The starting design is a 67-residue helical minibinder directed at the heme ABC exporter ATP-binding protein CcmA from Myxococcota. All structures and binding outcomes here are computed, and none is measured.

Target: MSRAFDTVRARGLVKLYGRTRALAGVDLTLEAGRVTVVEGPNGSGKSTLLHLLALLAQPTDGELRFGELRAPKQARRIRRHVGVLTHASMLYPDLDGAENLQFYAELHGLPHPAARVKELRERFDIGPFGERPVRTYSRGQLQRVALARALVAEPDLLLLDEPSTGLDVAGVARLVEVVKEERARGAIVALITHDRELADQVADARLRLRRGRVQKDGEAA

Starting design: MTQDELILKILEKNYGDQYSKEEIYILLWQLSLVPIDEEAYEKLKEMADNGASVIDLIRELIKEAKK

Co-folded model of the target and the binder:
């Protein structure tokens, strides 16, 4: 089982929304087997950055490279190896949680979709509720299935925007273990969180944004 | 035209009134996972034009992936 890429590099990454510069020239490198926590005040560009790295939006300017793969030209090849959790669950509300996971496993062309779905249901404690339509889920149930969806294809790049939202204490503890397991598997991991304990338990590196720019090394952490 | 651009045209034409722009881009992300040829594109376009749901488009795409 080979990886498609083991680094993500951005050079001069810019994103404009009308007159607003959500990102104003971001340089970064993310590496396999490391967790980077993306920090900064609300409106600093954190979610915009994750959306661009996930190829859920196109940059206005700059370059994105995923190992030897380049966005946007090879976007489809890259997306197959990206797991992303946004504030949107990316789940179909009229399908069961299990059916959603099956759909994603099949879209990724996994050799044993049902076995992968069973494994994910155990990993995220998705019991009988996973056989009810997603539109009936509690916030915590929705988040658990959305996290499982993000991991379905054992991604090379895992991008998590506030992944502890809706989780109780036990759920957050499980999330920490999942992030550590994905790091150990060699994934490139980036996450946004305001939960300091979560960040402290998982971060190998911190990337600080302010006004759409990365803060320079040497500033007090 | 890239596959992304072709799929986006289908989505905006047939589902733009049902979904926000963000949701359309999420659907694009999902539907772009499988490469499609011109014949598959025309099939998806015809299905969407005839009122197929997004789920129906995904099921067709899964069938294409197995070929």
């Amino acid at each position: 089982m080979s990886r498609a890429f083991d680094t993500v590099r951005a050079r001069g990454l810019v994103k404009l929304y009308g007159r607003t510069r959500a990102l104003a020239g971001v340089d970064l490198t993310l590496e396999a087997g490391r967790v980077t926590v993306v920090e900064g005040p609300n409106g600093s560009g954190k979610s915009t950055l994750l959306h661009l790295l996930a190829l859920l939006a196109q940059p206005t300017d700059g370059e994105l490279r995923f190992g030897e793969l380049r966005a946007p030209k090879q976007a489809r090849r890259i997306r197959r190896h990206v797991g992303v959790l946004t504030h949107a669950s990316m789940l179909y509300p009229d399908l069961d949680g299990a059916e959603n996971l099956q759909f994603y496993a099949e879209l990724h062309g996994l050799p044993h979709p049902a076995a992968r779905v069973k494994e994910l249901r155990e990993r995220f404690d998705i019991g009988p509720f996973g056989e009810r339509p997603v539109r009936t889920y509690s916030r915590g149930q929705l988040q658990r299935v959305a996290l499982a969806r993000a991991l379905v294809a054992e991604p090379d790049l895992l991008l998590l925007d506030e992944p502890s939202t809706g989780l109780d204490v036990a759920g957050v503890a499980r999330l920490v273990e999942v992030v550590k397991e994905e790091r150990a598997r060699g994934a490139i991991v980036a996450l946004i969180t305001h939960d300091r304990e979560l960040a402290d338990q998982v971060a190998d590196a911190r990337l600080r944004l302010r006004r759409g720019r990365v803060q320079k090394d040497g500033e007090a952490a | 035209m890239t596959q992304d651009e072709l799929i986006l045209k289908i989505l905006e034409k047939n589902y733009g009134d049902q979904y926000s722009k963000e949701e359309i881009y999420i659907l694009l992300w999902q539907l772009s996972l499988v490469p499609i040829d011109e014949e598959a594109y025309e099939k998806l376009k015809e299905m969407a034009d005839n009122g197929a749901s997004v789920i129906d488009l995904i099921r067709e795409l899964i069938k294409e992936a197995k070929k």

The binder's helix 2 lies across the target, with W29 against target L56, R79, V82, V84 and M90, and L33 against target R79, R80, L107 and H108. Helix 4 covers target Y92, L95, F103, E106 and L107, while D4 in helix 1 forms a salt bridge with target R79. Each step adds substitutions to the best design so far and is compared with it.

## Step 1: Positions 22 and 62

Q: What does E22R+I62V do? E22 hydrogen-bonds to target H87, and I62 rests on target F103, E106 and L107.

A: It is predicted to weaken binding and is dropped. R22 hydrogen-bonds to target H51 instead, and V62 loses F103, perhaps leaving that ring too exposed.

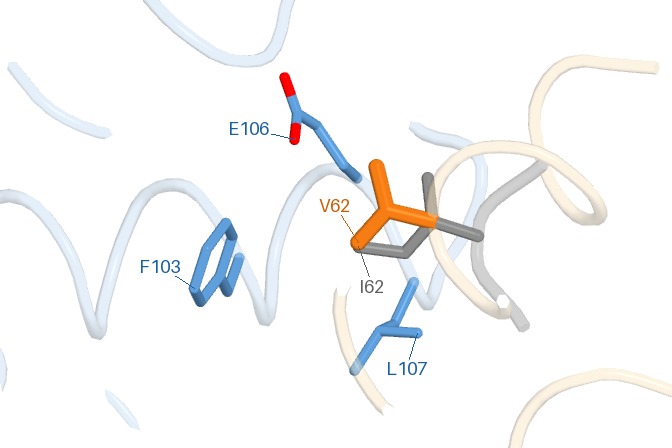
I62V near target F103, E106 and L107, with the old side chain gray, the new one orange and target residues blue. These views use one predicted model apiece and draw its polar contacts as dashes; some don't hold up in repeat predictions, and the text doesn't count them.

## Step 2: Positions 27 and 58

Q: How does L27M+I58A fare? L27 grazes target Y92, while I58 sits against target Y92, F103 and L107.

A: Predicted binding is stronger, and both substitutions carry forward. M27 has no lasting contact, and A58 only brushes Y92 and L107. The contacts do not explain the gain, though a smaller residue at 58 may relieve crowding.

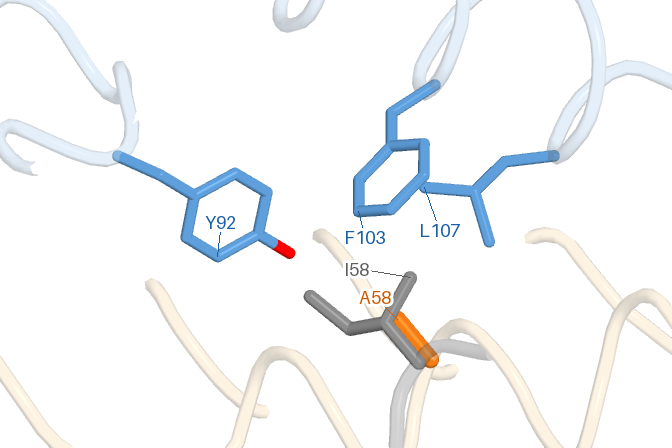
I58A beside target Y92, F103 and L107.

## Step 3: Positions 3, 4, 30 and 33

Q: What follows from Q3W+D4Y+Q30V+L33V? Q3 skims target R76, D4 pairs with target R79, and L33 nestles among target R79, R80, L107 and H108. Q30 hydrogen-bonds to target Y92, Y104 and the M90 backbone.

A: The set is predicted to impair binding severely and is discarded. The binder cannot be placed reliably. Removing a salt bridge and hydrogen bonds while shortening residue 33 may be too much at once.

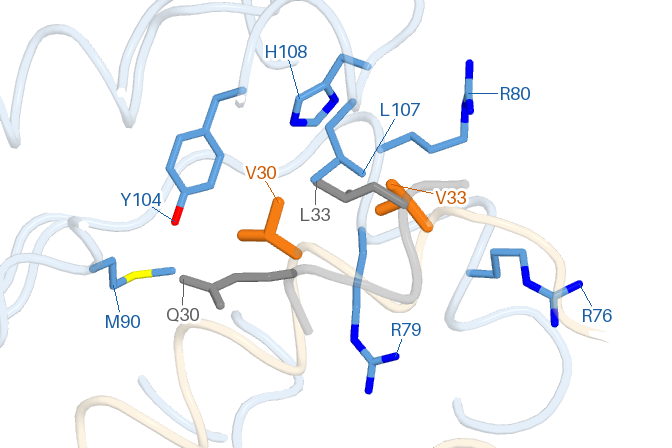
L33V and Q30V with target R79, R80, M90, Y104, L107 and H108.

## Step 4: Positions 29, 34, 35 and 62

Q: What about W29Y+V34M+P35D+I62N? W29 spans target L56 to M90, including V82 and V84, and hydrogen-bonds to the target's A54 backbone. V34 meets target L107, P35 target R76, and I62 target E106 and L107.

A: This is expected to reduce affinity greatly and is not kept. D35 gains a salt bridge to R76, but Y29 trades the A54 bond for one to the V82 backbone and loses V84. M34 and N62 contact only L107. Reduced nonpolar burial probably outweighs the new charge pair.

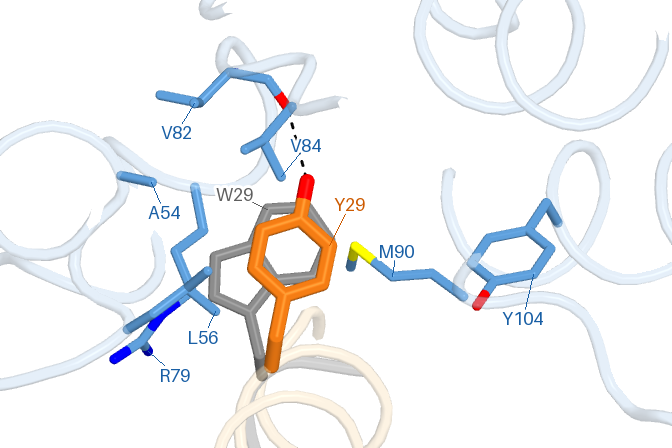
W29Y among target A54, L56, R79, V82, V84 and M90.

## Step 5: Positions 25, 26, 35 and 58

Q: What happens with Y25W+I26M+P35I+A58P? Y25 leans on target L56 and hydrogen-bonds to target Q58. I26 meets target M90, P35 meets target R76, and A58 brushes target Y92 and L107.

A: The combination is predicted to improve binding and becomes the best design so far. W25 covers target L56, A57 and Q58, M26 adds target A88, and P58 reaches target F103, though I35 hardly meets R76. Binder E22 gains a hydrogen bond to target H51, and Q30 now lies against F103 and L107. Broader packing probably helps, but no single substitution can take the credit.

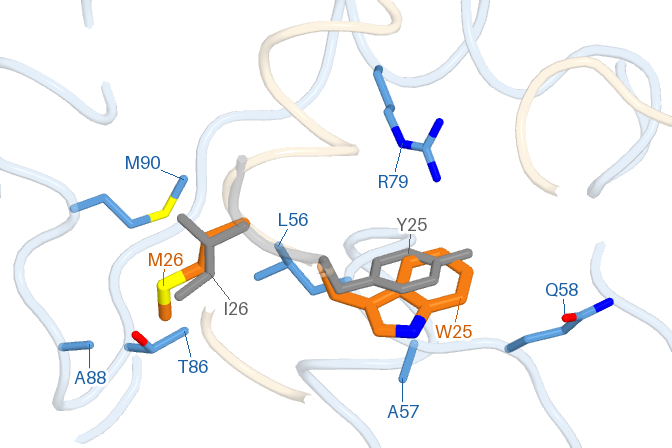
Y25W and I26M by target L56, A57, Q58, A88 and M90.

## Step 6: Positions 28, 30, 36 and 55

Q: How does L28D+Q30K+I36Y+I55Y compare? L28 and I36 graze target R79 and R76, respectively. Q30 hydrogen-bonds to target Y92 and Y104, and I55 rests on target Y92 and F103.

A: Predicted binding is much weaker, so the set is dropped. D28 pairs with R79 and Y36 hydrogen-bonds to target R80, but binder D4 loses its salt bridge. K30 loses the Y104 bond, and both K30 and Y55 lose F103. A charge probably fits poorly among these aromatic rings.

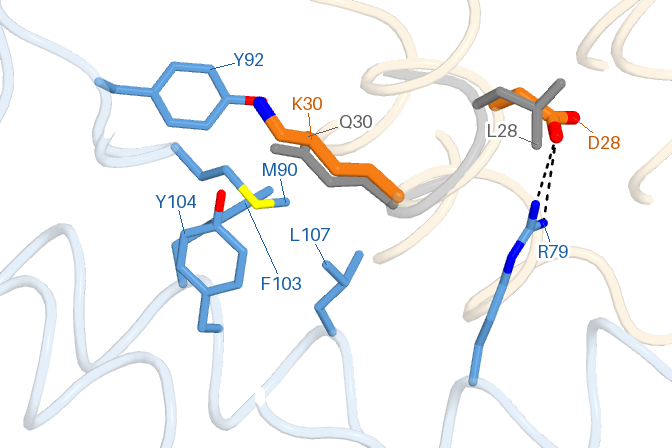
Q30K and L28D with target R79, Y92, F103, Y104 and L107.

## Step 7: Positions 32 and 55

Q: What does S32G+I55V bring? S32 hydrogen-bonds to target R79, and I55 contacts target Y92 and F103.

A: The pair is predicted to be very harmful and is set aside. G32 loses the hydrogen bond, and V55 keeps only Y92. Both losses may matter, and glycine may also loosen helix 2.

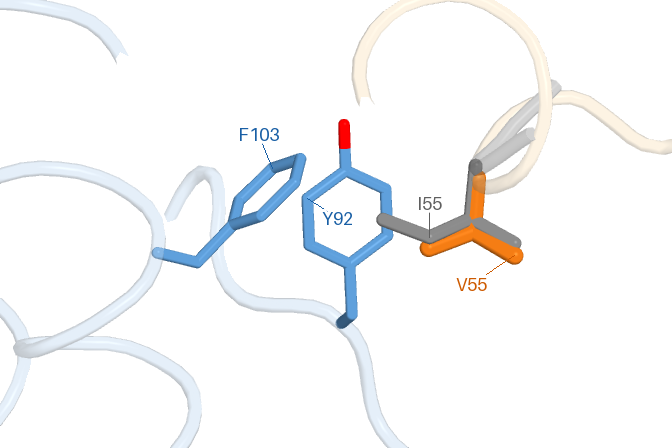
I55V next to target Y92 and F103.

## Step 8: Positions 26, 28, 58 and 59

Q: What is the effect of M26I+L28A+P58I+R59K? M26 contacts target A88 and M90, and L28 skims target R79. P58 meets target F103, while R59 lies along target L95 and F103.

A: It is expected to reduce affinity and is not kept. The binder shifts, bringing its Y15 and Y19 onto target P93 and pulling W25 off target L56 and A57. I26 exchanges A88 for L56, I58 retains F103, and A28 and K59 make no stable contact. The new contacts apparently fail to offset those lost.

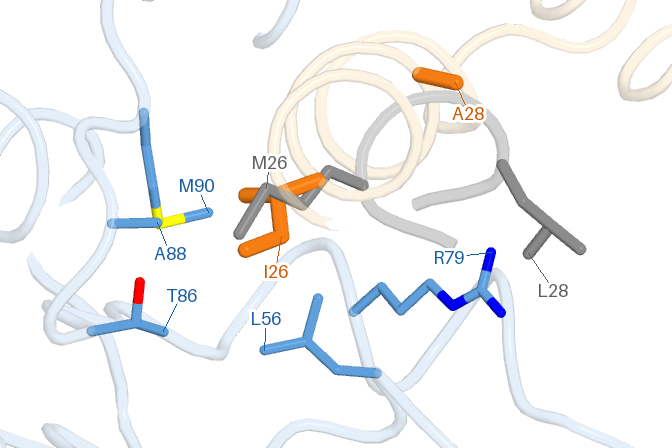
M26I and L28A near target L56, R79, A88 and M90.

## Step 9: Positions 55 and 62

Q: Where does I55S+I62R lead? I55 covers target Y92 and F103, and I62 covers target F103, E106 and L107.

A: It is predicted to weaken binding sharply and is discarded. S55 loses contact, and R62 touches only E106, without a salt bridge. Polar side chains likely leave this hydrophobic patch poorly covered.

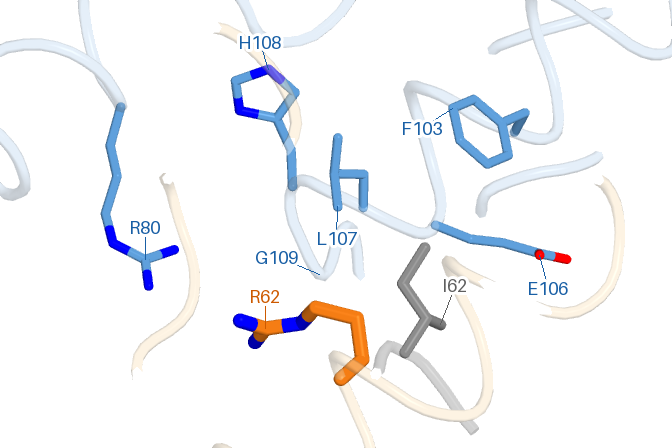
I62R beside target F103, E106 and L107.

## Step 10: Positions 4 and 33

Q: What does D4A+L33Y do? D4 pairs with target R79, and L33 sits among target R79, R80, L107 and H108.

A: It is predicted to impair binding greatly and is dropped. No trustworthy binding arrangement emerges. Alanine cannot form the salt bridge, and tyrosine may fit the leucine's site poorly.

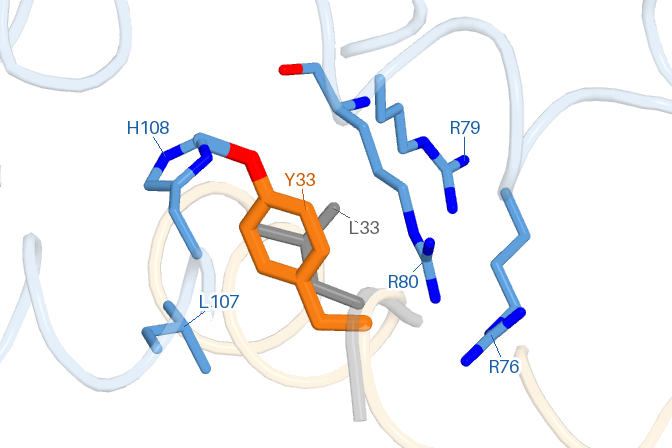
L33Y among target R79, R80, L107 and H108.

## Step 11: Positions 4, 33, 55 and 62

Q: And D4E+L33A+I55L+I62L? D4 and L33 both meet target R79, with L33 also reaching target R80, L107 and H108. I55 and I62 flank target F103.

A: Predicted binding is far weaker, and the set is not kept. The binder's position is too uncertain to read contacts. Three substitutions are conservative, so a gap left by A33 is a plausible, unproven cause.

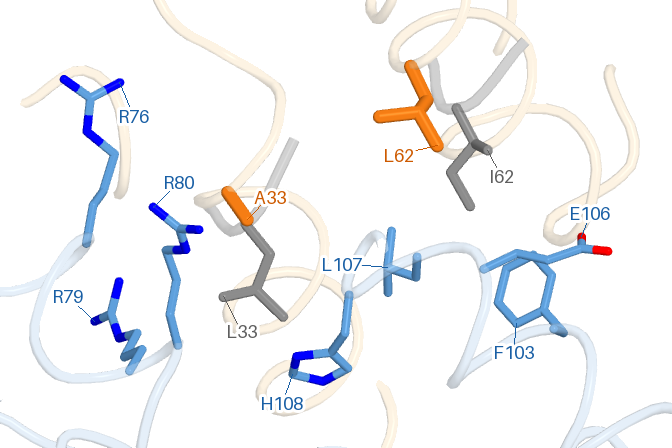
L33A and I62L with target R79, R80, F103, E106, L107 and H108.

## Step 12: Positions 28 and 58

Q: How does L28I+P58N turn out? L28 grazes target R79, and P58 rests on target F103.

A: The pair is expected to reduce affinity substantially and is set aside. I28 still grazes R79, while N58 only brushes target Y92 and F103, and binder Q30 loses F103. A polar amide probably suits this aromatic surface poorly.

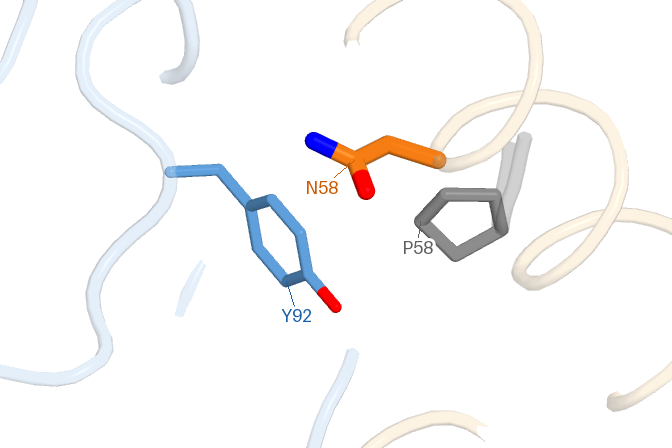
P58N near target Y92, with the old binder laid onto the new pose.

## Step 13: Positions 2, 25, 28 and 58

Q: What comes of T2D+W25G+L28F+P58I? T2 and L28 skim target P72 and R79, respectively. W25 covers target L56, A57 and Q58, and P58 meets target F103.

A: This is predicted to be strongly harmful and is discarded. F28 settles against R79 and I58 adds target Y92, but D2 has no steady partner and G25 scarcely reaches L56. Losing the tryptophan's broad face is a likely cost.

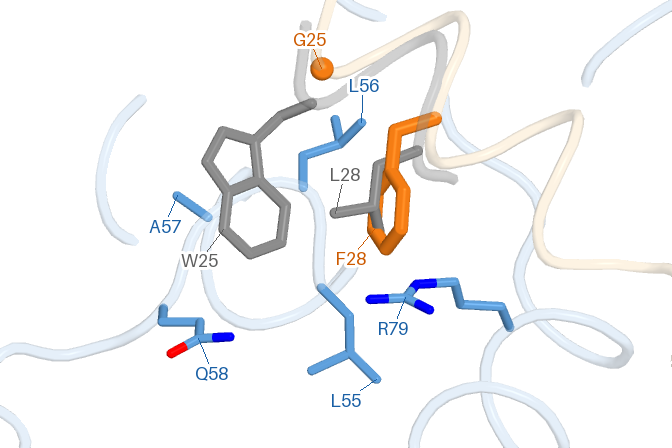
W25G and L28F by target L56, A57, Q58 and R79.

## Step 14: Positions 28 and 33

Q: What about L28P+L33F? L28 brushes target R79, and L33 contacts target R79, R80, L107 and H108.

A: It is predicted to weaken binding markedly and is dropped. F33 keeps those neighbors and adds a backbone hydrogen bond to R80, but P28 makes no lasting contact, and binder W25 leaves target A57 and Q58. Either the proline or the bulkier ring may displace helix 2.

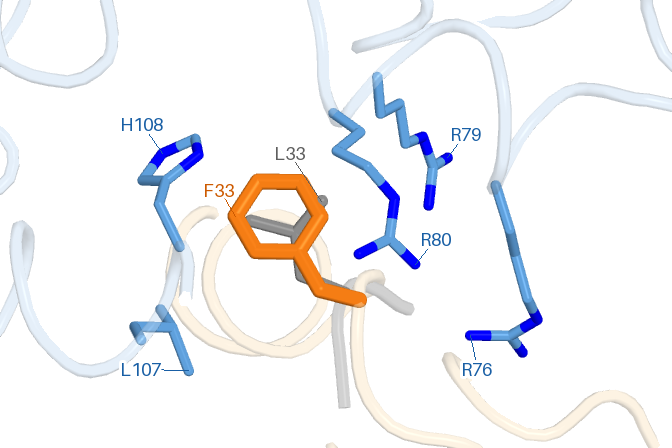
L33F amid target R79, R80, L107 and H108.

## Step 15: Positions 4 and 58

Q: What results from D4L+P58E? D4 pairs with target R79, and P58 lies against target F103.

A: Predicted binding is much weaker, and the pair is not kept. The model finds no dependable placement. Leucine cannot make the salt bridge, and glutamate would probably put a charge against a hydrophobic surface.

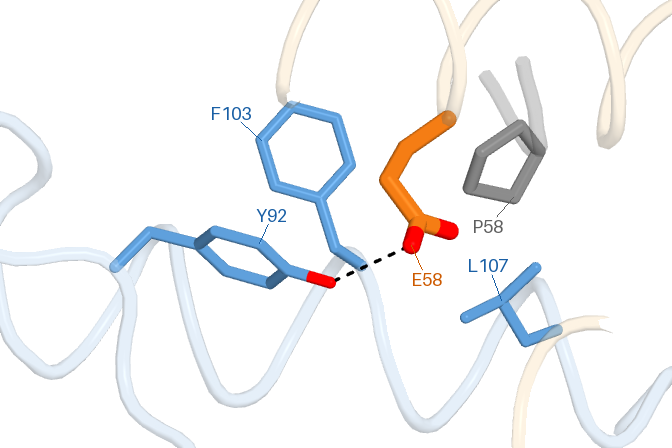
P58E beside target Y92, F103 and L107.

## What the target wants

The best design overall comes from step 5 and differs from the start by Y25W+I26M+L27M+P35I+I58P. Its predicted binding is far stronger than the starting design's, and its interface is modelled with confidence.

Final design: MTQDELILKILEKNYGDQYSKEEIWMMLWQLSLVIIDEEAYEKLKEMADNGASVIDLPRELIKEAKK

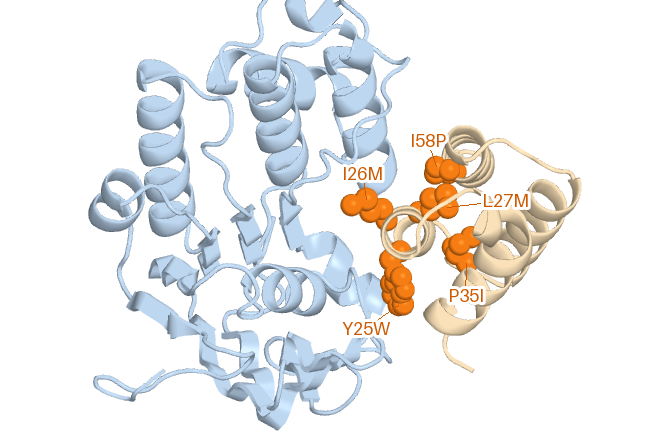
The final complex, with the target pale blue, the binder pale orange and side chains that differ from the start as orange spheres.

Every step combines substitutions, so preferences at single positions are inferences. On helix 2, the predictions favor large aromatics at 25 and 29 over the target's L56 region, methionine at 26 against target A88 and M90, and leucine at 33 between target R80 and L107. They also favor keeping the polar partners: D4 and S32 for target R79, and the neutral Q30 for target Y92 and Y104.

On helix 4, they favor nonpolar cover for target Y92, F103 and L107, with isoleucine at 55 and 62, a compact proline or alanine at 58, and R59 alongside. They disfavor charged or small polar residues at 55, 58 and 62, glycine or proline within helix 2, resizing L33, and giving up established packing for a new salt bridge.